Researcher: The target is a globin-sensor domain-containing protein from Thermofilaceae, and its site is a mostly helical surface. The binder is a 64-residue minibinder.

Target sequence: MQEEILAEVVREGEVAFRLLGLTSSEVGRLQSLAPSILEREEEIVSSTLEAIKKMPETSSILQDESAELGLRMVLESLLTFLFMGDYGREHAETAFRAGLAFIQLGLSEGILVGSVGHLVGEAARFLDSPTDVPALVKAAYWNLAVVLHAYQHLRMFIIREAAGISGKVLDRLVKLYTAQVLEKMGVKIHS

Starting binder: MAKYFKRRAKKREELIELYEKSKDDKEYSELLEFFINFELYVEAYFEKKYNKRKKKKKKKKKKE

Predicted structure:
Amino acid sequence: MQEEILAEVVREGEVAFRLLGLTSSEVGRLQSLAPSILEREEEIVSSTLEAIKKMPETSSILQDESAELGLRMVLESLLTFLFMGDYGREHAETAFRAGLAFIQLGLSEGILVGSVGHLVGEAARFLDSPTDVPALVKAAYWNLAVVLHAYQHLRMFIIREAAGISGKVLDRLVKLYTAQVLEKMGVKIHS
Amino acid sequence: MAKYFKRRAKKREELIELYEKSKDDKEYSELLEFFINFELYVEAYFEKKYNKRKKKKKKKKKKE
């Protein structure tokens, strides 16, 4: 069961990698920037953490000292993935665990996406050249594709366990109800 | 990069300290344990990559 989940995560990472077109040269360039960016880690991460803490959706969650420390460490990890990642199996598995960490904190996908975007914006201020920005954007979206899979997995796991159905049956039901949802929204499925 | 790993290790030690003090509070200690394990997994991944690069540089220097 755990191996099936990790295989899905790795496959999702491979799909995203191919579409994004992140080259080995771009990966190497980001890795060469890591020492200088990570010297600014506390500034970048604290700025993002403070932005998250100001949101009404998160303020009660993050009043706990352990939750704040945990979030800080996850944000540090995400920043490090952007620059030190190799986009292989272990990277995808490790990034997936960052998604599980956000879920454990009770933080939404929207907060996660916004957090990565905020980290990217802050880190971009310290790049050597604007030509490094495309590589950083690709790195961000690759990591998001993997990290967001944690939310999909949790929902699928709960539904499968509660309903006692296979993943393939669930996939069929999702397609069926997508058509129903579109009809309820006033979209006619006919061409 | 050595400074980076020292900083992460220090934060991990803070988590372990909080965990040891809080074993009686099940919810709090479970949250801390989760993040201790998360940190250990992440650190092992990045240390492997960093150590591989150091080995590669040493080999190149020896050859010269």
């Amino acid at each position: 069961m755990q191996e099936e989940i990790l295989a899905e995560v790795v496959r999702e990472g491979e799909v995203a990698f191919r579409l994004l077109g992140l080259t080995s040269s771009e990966v190497g360039r980001l890795q060469s920037l890591a020492p200088s960016i990570l010297e600014r880690e506390e500034e970048i991460v604290s700025s993002t953490l403070e932005a998250i803490k100001k949101m009404p959706e998160t303020s009660s969650i993050l009043q706990d000292e352990s939750a704040e420390l945990g979030l800080r460490m996850v944000l540090e990890s995400l920043l490090t993935f952007l620059f030190m990642g190799d986009y292989g199996r272990e990277h995808a598995e490790t990034a997936f665990r960052a998604g599980l960490a956000f879920i454990q904190l009770g933080l939404s996908e929207g907060i996660l996406v916004g957090s990565v975007g905020h980290l990217v914006g802050e880190a971009a201020r310290f790049l050597d050249s604007p030509t490094d920005v495309p590589a950083l954007v690709k790195a961000a979206y690759w990591n998001l594709a993997v990290v967001l899979h944690a939310y999909q997995h949790l929902r699928m796991f709960i539904i499968r366990e509660a309903a006692g159905i296979s993943g393939k049956v669930l996939d069929r039901l999702v397609k069926l109800y997508t058509a129903q949802v579109l009809e309820k929204m006033g979209v006619k499925i006919h061409s | 990069m050595a400074k980076y790993f020292k900083r992460r290790a220090k934060k991990r030690e803070e988590l372990i300290e909080l965990y040891e003090k809080s074993k009686d509070d099940k919810e709090y200690s479970e949250l801390l344990e989760f993040f201790i394990n998360f940190e250990l997994y992440v650190e092992a991944y990045f240390e492997k990559k960093y150590n591989k690069r150091k080995k590669k540089k040493k080999k190149k220097k020896k050859k010269e």

Modeller: Two binder helices cover a hydrophobic patch that includes target V74, F81 and A101, bordered by charged residues such as E76, D86 and R97. All structures and binding changes here are computed, not measured.

Researcher: The first trial is F to K at position 38 of the binder. Is binding diminished?

Modeller: Yes, it is predicted to weaken. Binder F38, on the second helix, nestles against target V74, S77, R97 and A98. The lysine variant cannot be placed reliably, so its contacts are unknown, but burying a charge there is probably costly. The starting design stays.

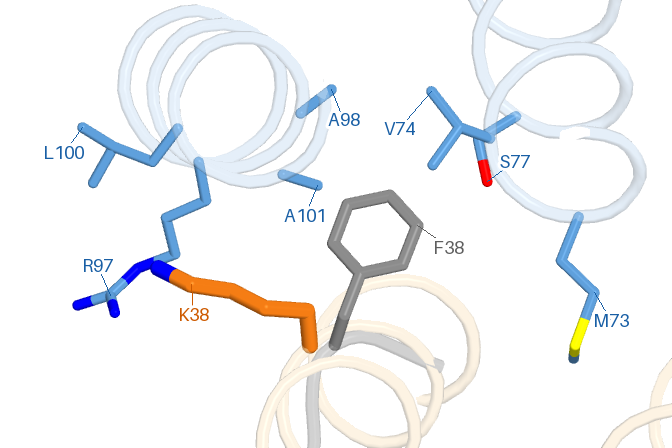
F to K at position 38, with the old side chain gray, the new one orange, and target residues including V74, S77 and R97 blue. Each close-up shows one of several predicted models, with close polar atoms joined by dashes; some don't hold up in repeat predictions, and the text doesn't count them.

Researcher: Does E to D at position 39 outperform the starting design?

Modeller: No, predicted binding is on par. Either acid rests against target M73, so shortening the side chain seems to matter little, although a few contacts disappear elsewhere. The substitution is not kept.

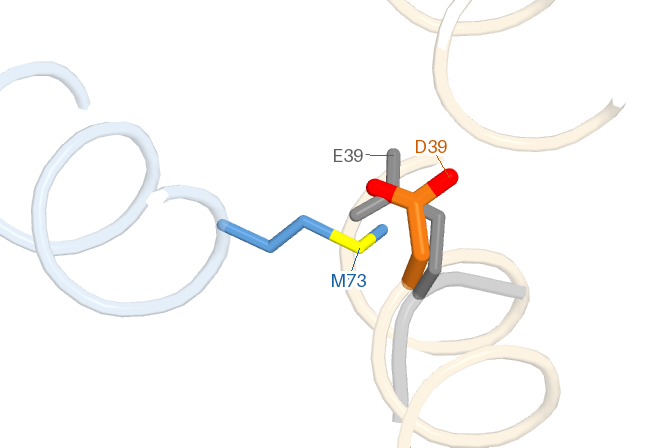
E to D at position 39, beside target M73.

Researcher: Which way does affinity move with K to Q at position 49?

Modeller: Sharply upward in the prediction, making this the best design so far. Both side chains touch target D86, so the local contact does not explain the gain. Elsewhere, binder R8 gains a salt bridge to target E76 and binder Y45 reaches target F81 and T94, while binder F46 loses target M84. The interface may settle better as a whole.

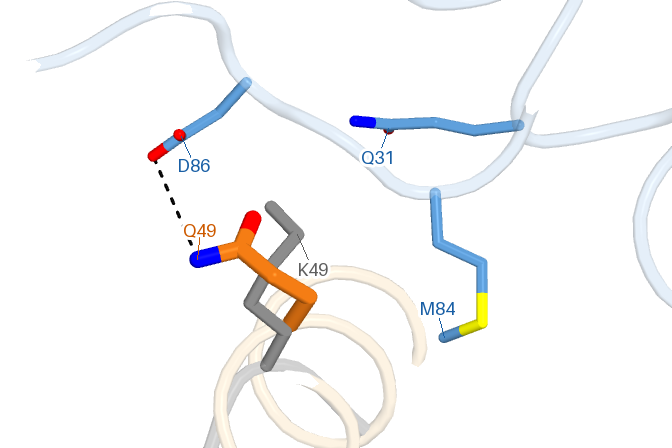
K to Q at position 49, with target Q31, M84 and D86.

Researcher: Tighter or looser after K to R at position 52 and R to Q at position 53?

Modeller: Neither, as modelled. Arginine 52 keeps the salt bridge to target D86 and adds one to E90, while glutamine 53 retains target Q31 but loses S32. The extra charge pairing brings no net benefit, and neither substitution carries forward.

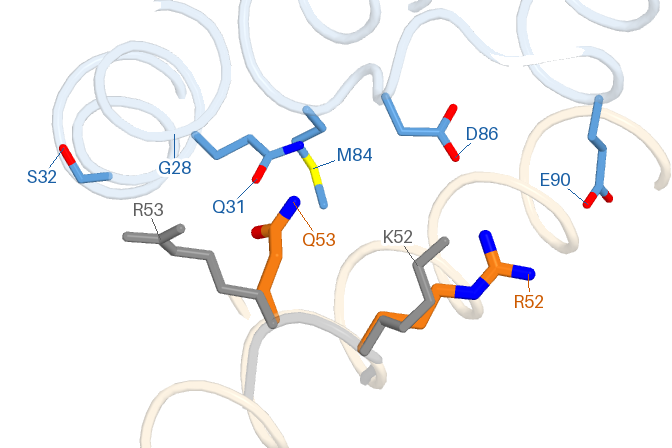
K to R at position 52 and R to Q at 53, near target Q31, S32, D86 and E90.

Researcher: Take L to F at position 18, Y to L at position 28 and L to I at position 32. Does that raise, lower or preserve binding?

Modeller: It raises predicted binding, and all three join the best design so far. On the first helix, leucine 18 only grazes target L69, whereas phenylalanine lies against E65, S66 and L69. Leucine 28 largely gives up tyrosine's contacts with target D64 and S66, and position 32 stays against S66. The ring's broader coverage could explain the gain, but no substitution is tested alone.

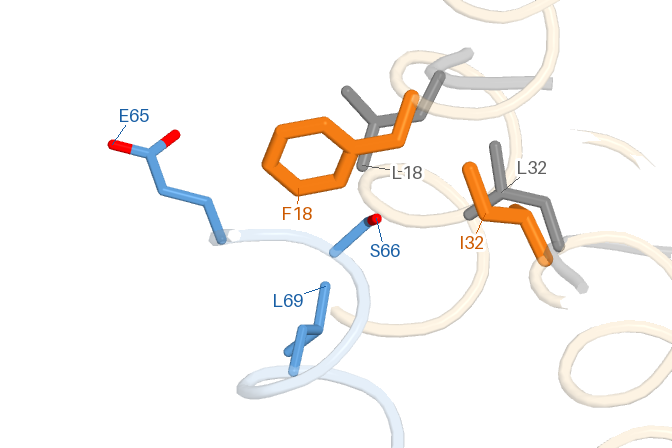
L to F at position 18 and L to I at 32, with target E65, S66 and L69.

Researcher: Is binding diminished by Y to H at position 4, F to M at position 35 and F to Q at position 38?

Modeller: Yes, the prediction is weaker, so all three are dropped. Histidine 4 trades tyrosine's hydrogen bond to target T80 for one to E41. Methionine 35 loses target V74, and glutamine 38 retains only target R97. Thinner hydrophobic packing is a plausible cause, though the effects cannot be separated.

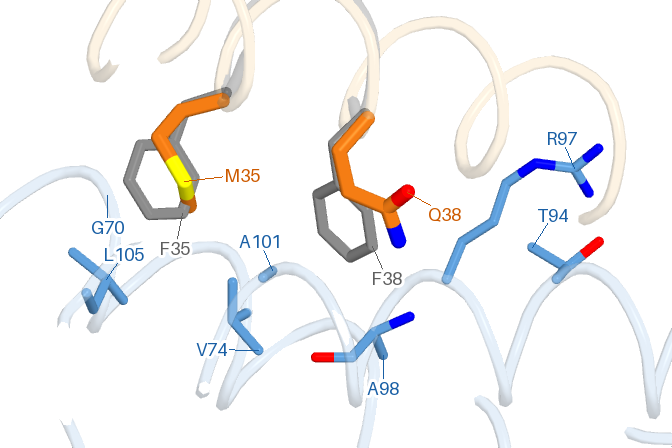
F to M at position 35 and F to Q at 38, among target G70, V74, R97, A101 and L105.

Researcher: Does a variant with K to R at position 11, F to Y at position 34 and E to L at position 39 outperform the best design so far?

Modeller: No, it is predicted to underperform and is set aside. Binder K11 forms salt bridges with target E42 and E76; arginine loses both and sits near target R72, where like charges may repel. Tyrosine 34 keeps its packing and adds a hydrogen bond to the target R97 backbone, and leucine 39 still meets target M73. Suspicion falls on position 11, without proof.

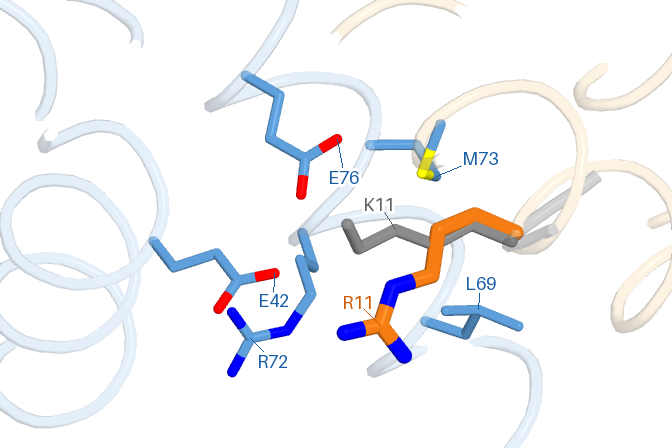
K to R at position 11, with target E42, R72, M73 and E76.

Researcher: Where does affinity go with F to L at position 35, F to W at position 38 and Y to K at position 45?

Modeller: Steeply downward by the computation, so none is kept. The two phenylalanines cover the patch around target V74, while binder Y45 lies against target F81, E90, H91 and T94 and hydrogen-bonds to D86. No dependable bound arrangement emerges for the variant. Replacing three fitted rings together probably disrupts the central interface.

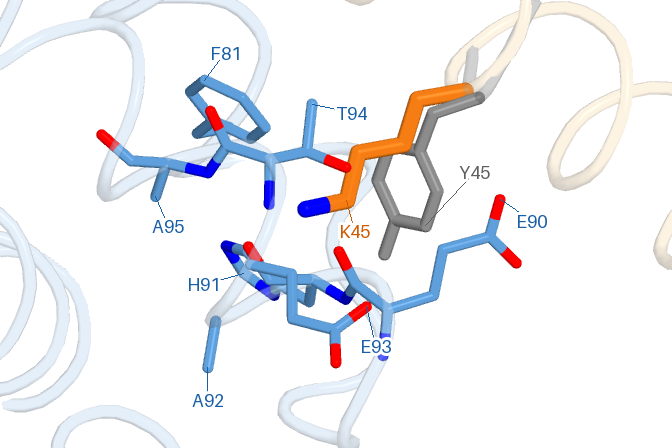
Y to K at position 45, with the variant overlaid on the earlier design's pose near target F81, E90, H91 and T94.

Researcher: Tighter or looser with F to W at position 38, Y to P at position 45 and F to V at position 46?

Modeller: Much looser, as predicted, and the set is discarded. Tryptophan 38 keeps phenylalanine's neighbours, reaches target A101 and hydrogen-bonds to S77. Proline 45, however, merely brushes target E90, and valine 46 exchanges target S77, T80 and F81 for M84. Losing two rings may be responsible, along with proline's tendency to break helices.

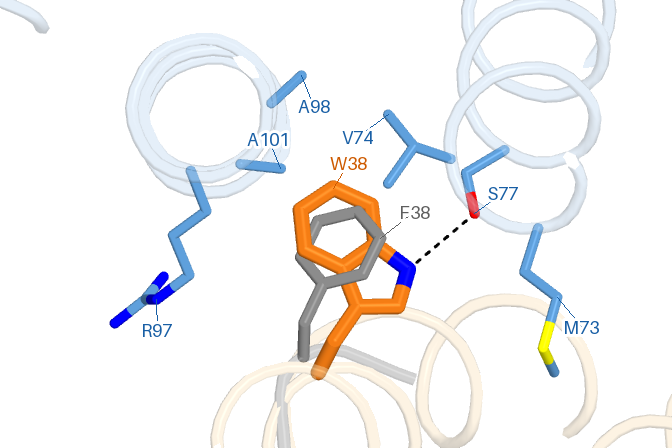
F to W at position 38, among target V74, S77, R97, A98 and A101.

Researcher: Does pairing E to D at position 39 with R to M at position 53 raise, lower or preserve binding?

Modeller: It raises computed binding, and this becomes the best design so far. Aspartate 39 stays against target M73. Methionine 53 keeps target Q31 and swaps S32 for M84, a suitably hydrophobic partner. Binder Q49 also shifts its hydrogen bond from target D86 to the M84 backbone. Aspartate alone is neutral in the starting design, which hints at methionine, but the background differs.

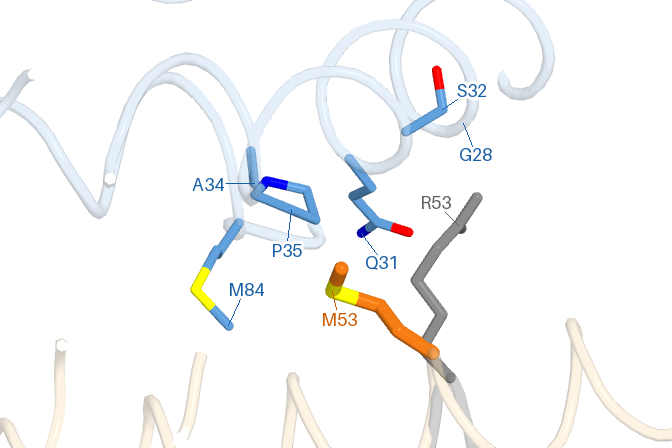
R to M at position 53, near target Q31, S32 and M84.

Researcher: Is binding diminished by Y to E at position 41?

Modeller: No, it is predicted to stay about level. Tyrosine leans on target R97; glutamate does too and adds a salt bridge, whose benefit may be offset by the cost of shedding water. Tyrosine stays.

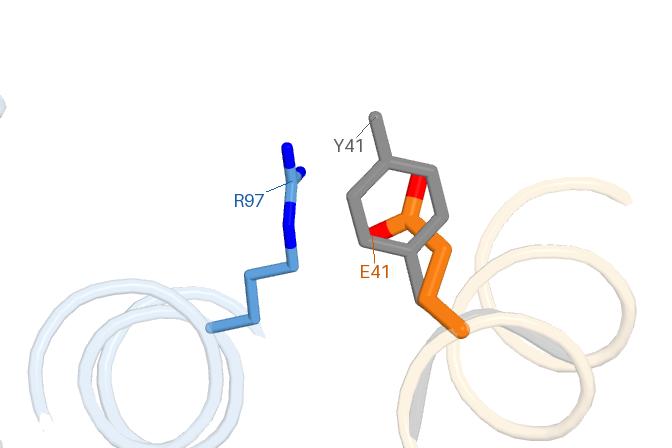
Y to E at position 41, beside target R97.

Researcher: Does Y to E at position 41 with V to A at position 42 beat the best design so far?

Modeller: No, modelled binding is comparable, and the pair is not adopted. Glutamate again pairs with target R97. Valine 42 contacts target F81 and T94, whereas alanine only skims S77 and T94, so some packing here appears dispensable.

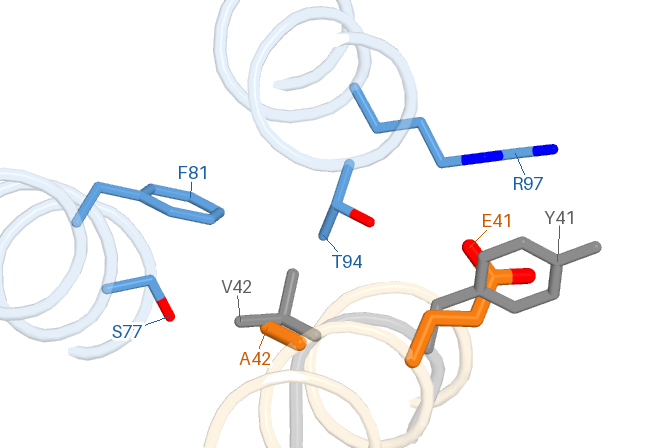
Y to E at position 41 and V to A at 42, with target S77, F81, T94 and R97.

Researcher: Which way does affinity move with N to D at position 37?

Modeller: It essentially stays put in the prediction. Neither side chain makes lasting contact with the target, which probably explains why the added charge matters little. Asparagine remains.

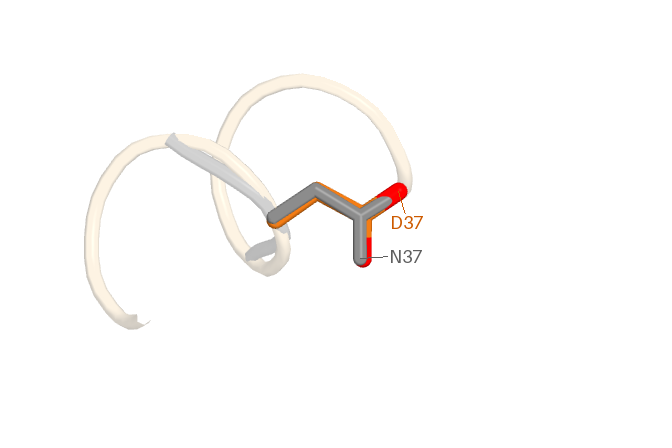
N to D at position 37, with no target residue near enough to draw.

Researcher: Tighter or looser in the trial of Y to E at position 41 and E to T at position 43?

Modeller: Neither, really, by the prediction, so nothing carries forward. Glutamate 41 makes the same salt bridge to target R97, and position 43 has no consistent target partner before or after.

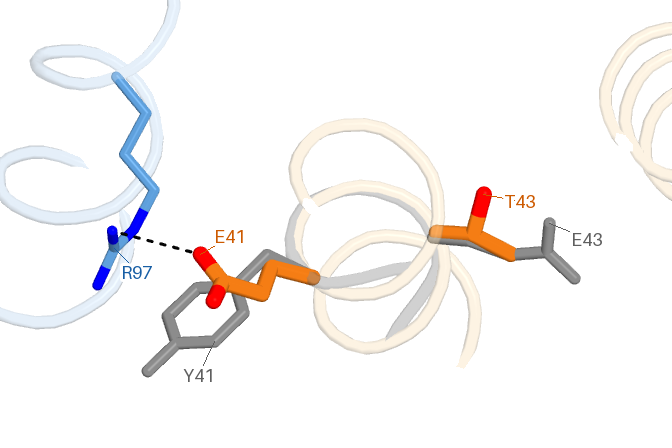
Y to E at position 41 and E to T at 43, with target R97.

Researcher: Do M to L at position 1, F to Y at position 35 and V to K at position 42 raise, lower or preserve binding?

Modeller: They lower predicted binding greatly and are dropped. Leucine 1, in the binder's terminal loop, keeps target P35 and L38 but loses M84. Tyrosine 35 hydrogen-bonds to the target A101 backbone but loses V74. Lysine 42 leaves target F81 and T94 for S77. A hydroxyl and a charge may suit this hydrophobic surface poorly, though no single substitution can be blamed.

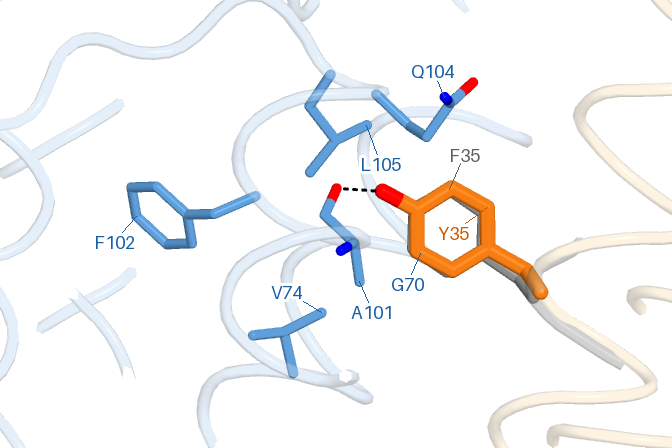
F to Y at position 35, among target G70, V74, A101 and L105.

Researcher: Which design is best overall?

Modeller: The one carrying F18, L28, I32, D39, Q49 and M53. It has a confidently modelled interface and is predicted to bind far better than the start.

Final binder: MAKYFKRRAKKREELIEFYEKSKDDKELSELIEFFINFDLYVEAYFEKQYNKMKKKKKKKKKKE

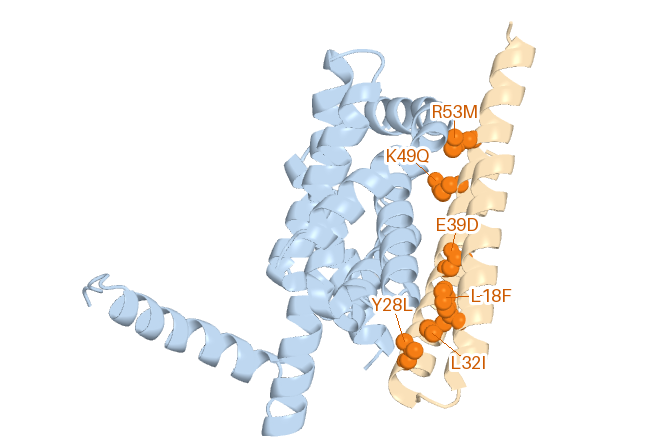
The final complex, with the target pale blue, the binder pale orange and side chains that differ from the start as orange spheres.

Researcher: What does this target want from a binder?

Modeller: The predictions favor an aromatic face on the binder's second helix: F34, F35 and F38 over the patch around target V74 and A101, and Y45 and F46 around target F81. On the first helix, they favor keeping Y4 hydrogen-bonded to target T80, with R8 and K11 paired to target E76. At the binder's edges, glutamine at 49 has the clearest support, while phenylalanine at 18 and methionine at 53 belong to favorable combinations.

Binder positions 37, 41 and 43 tolerate the substitutions tried, and an extra salt bridge does not assure a gain. The predictions argue against lysine at 38 and, less directly, against polar groups at 35 or 42, arginine at 11, and removing the rings at 45 and 46.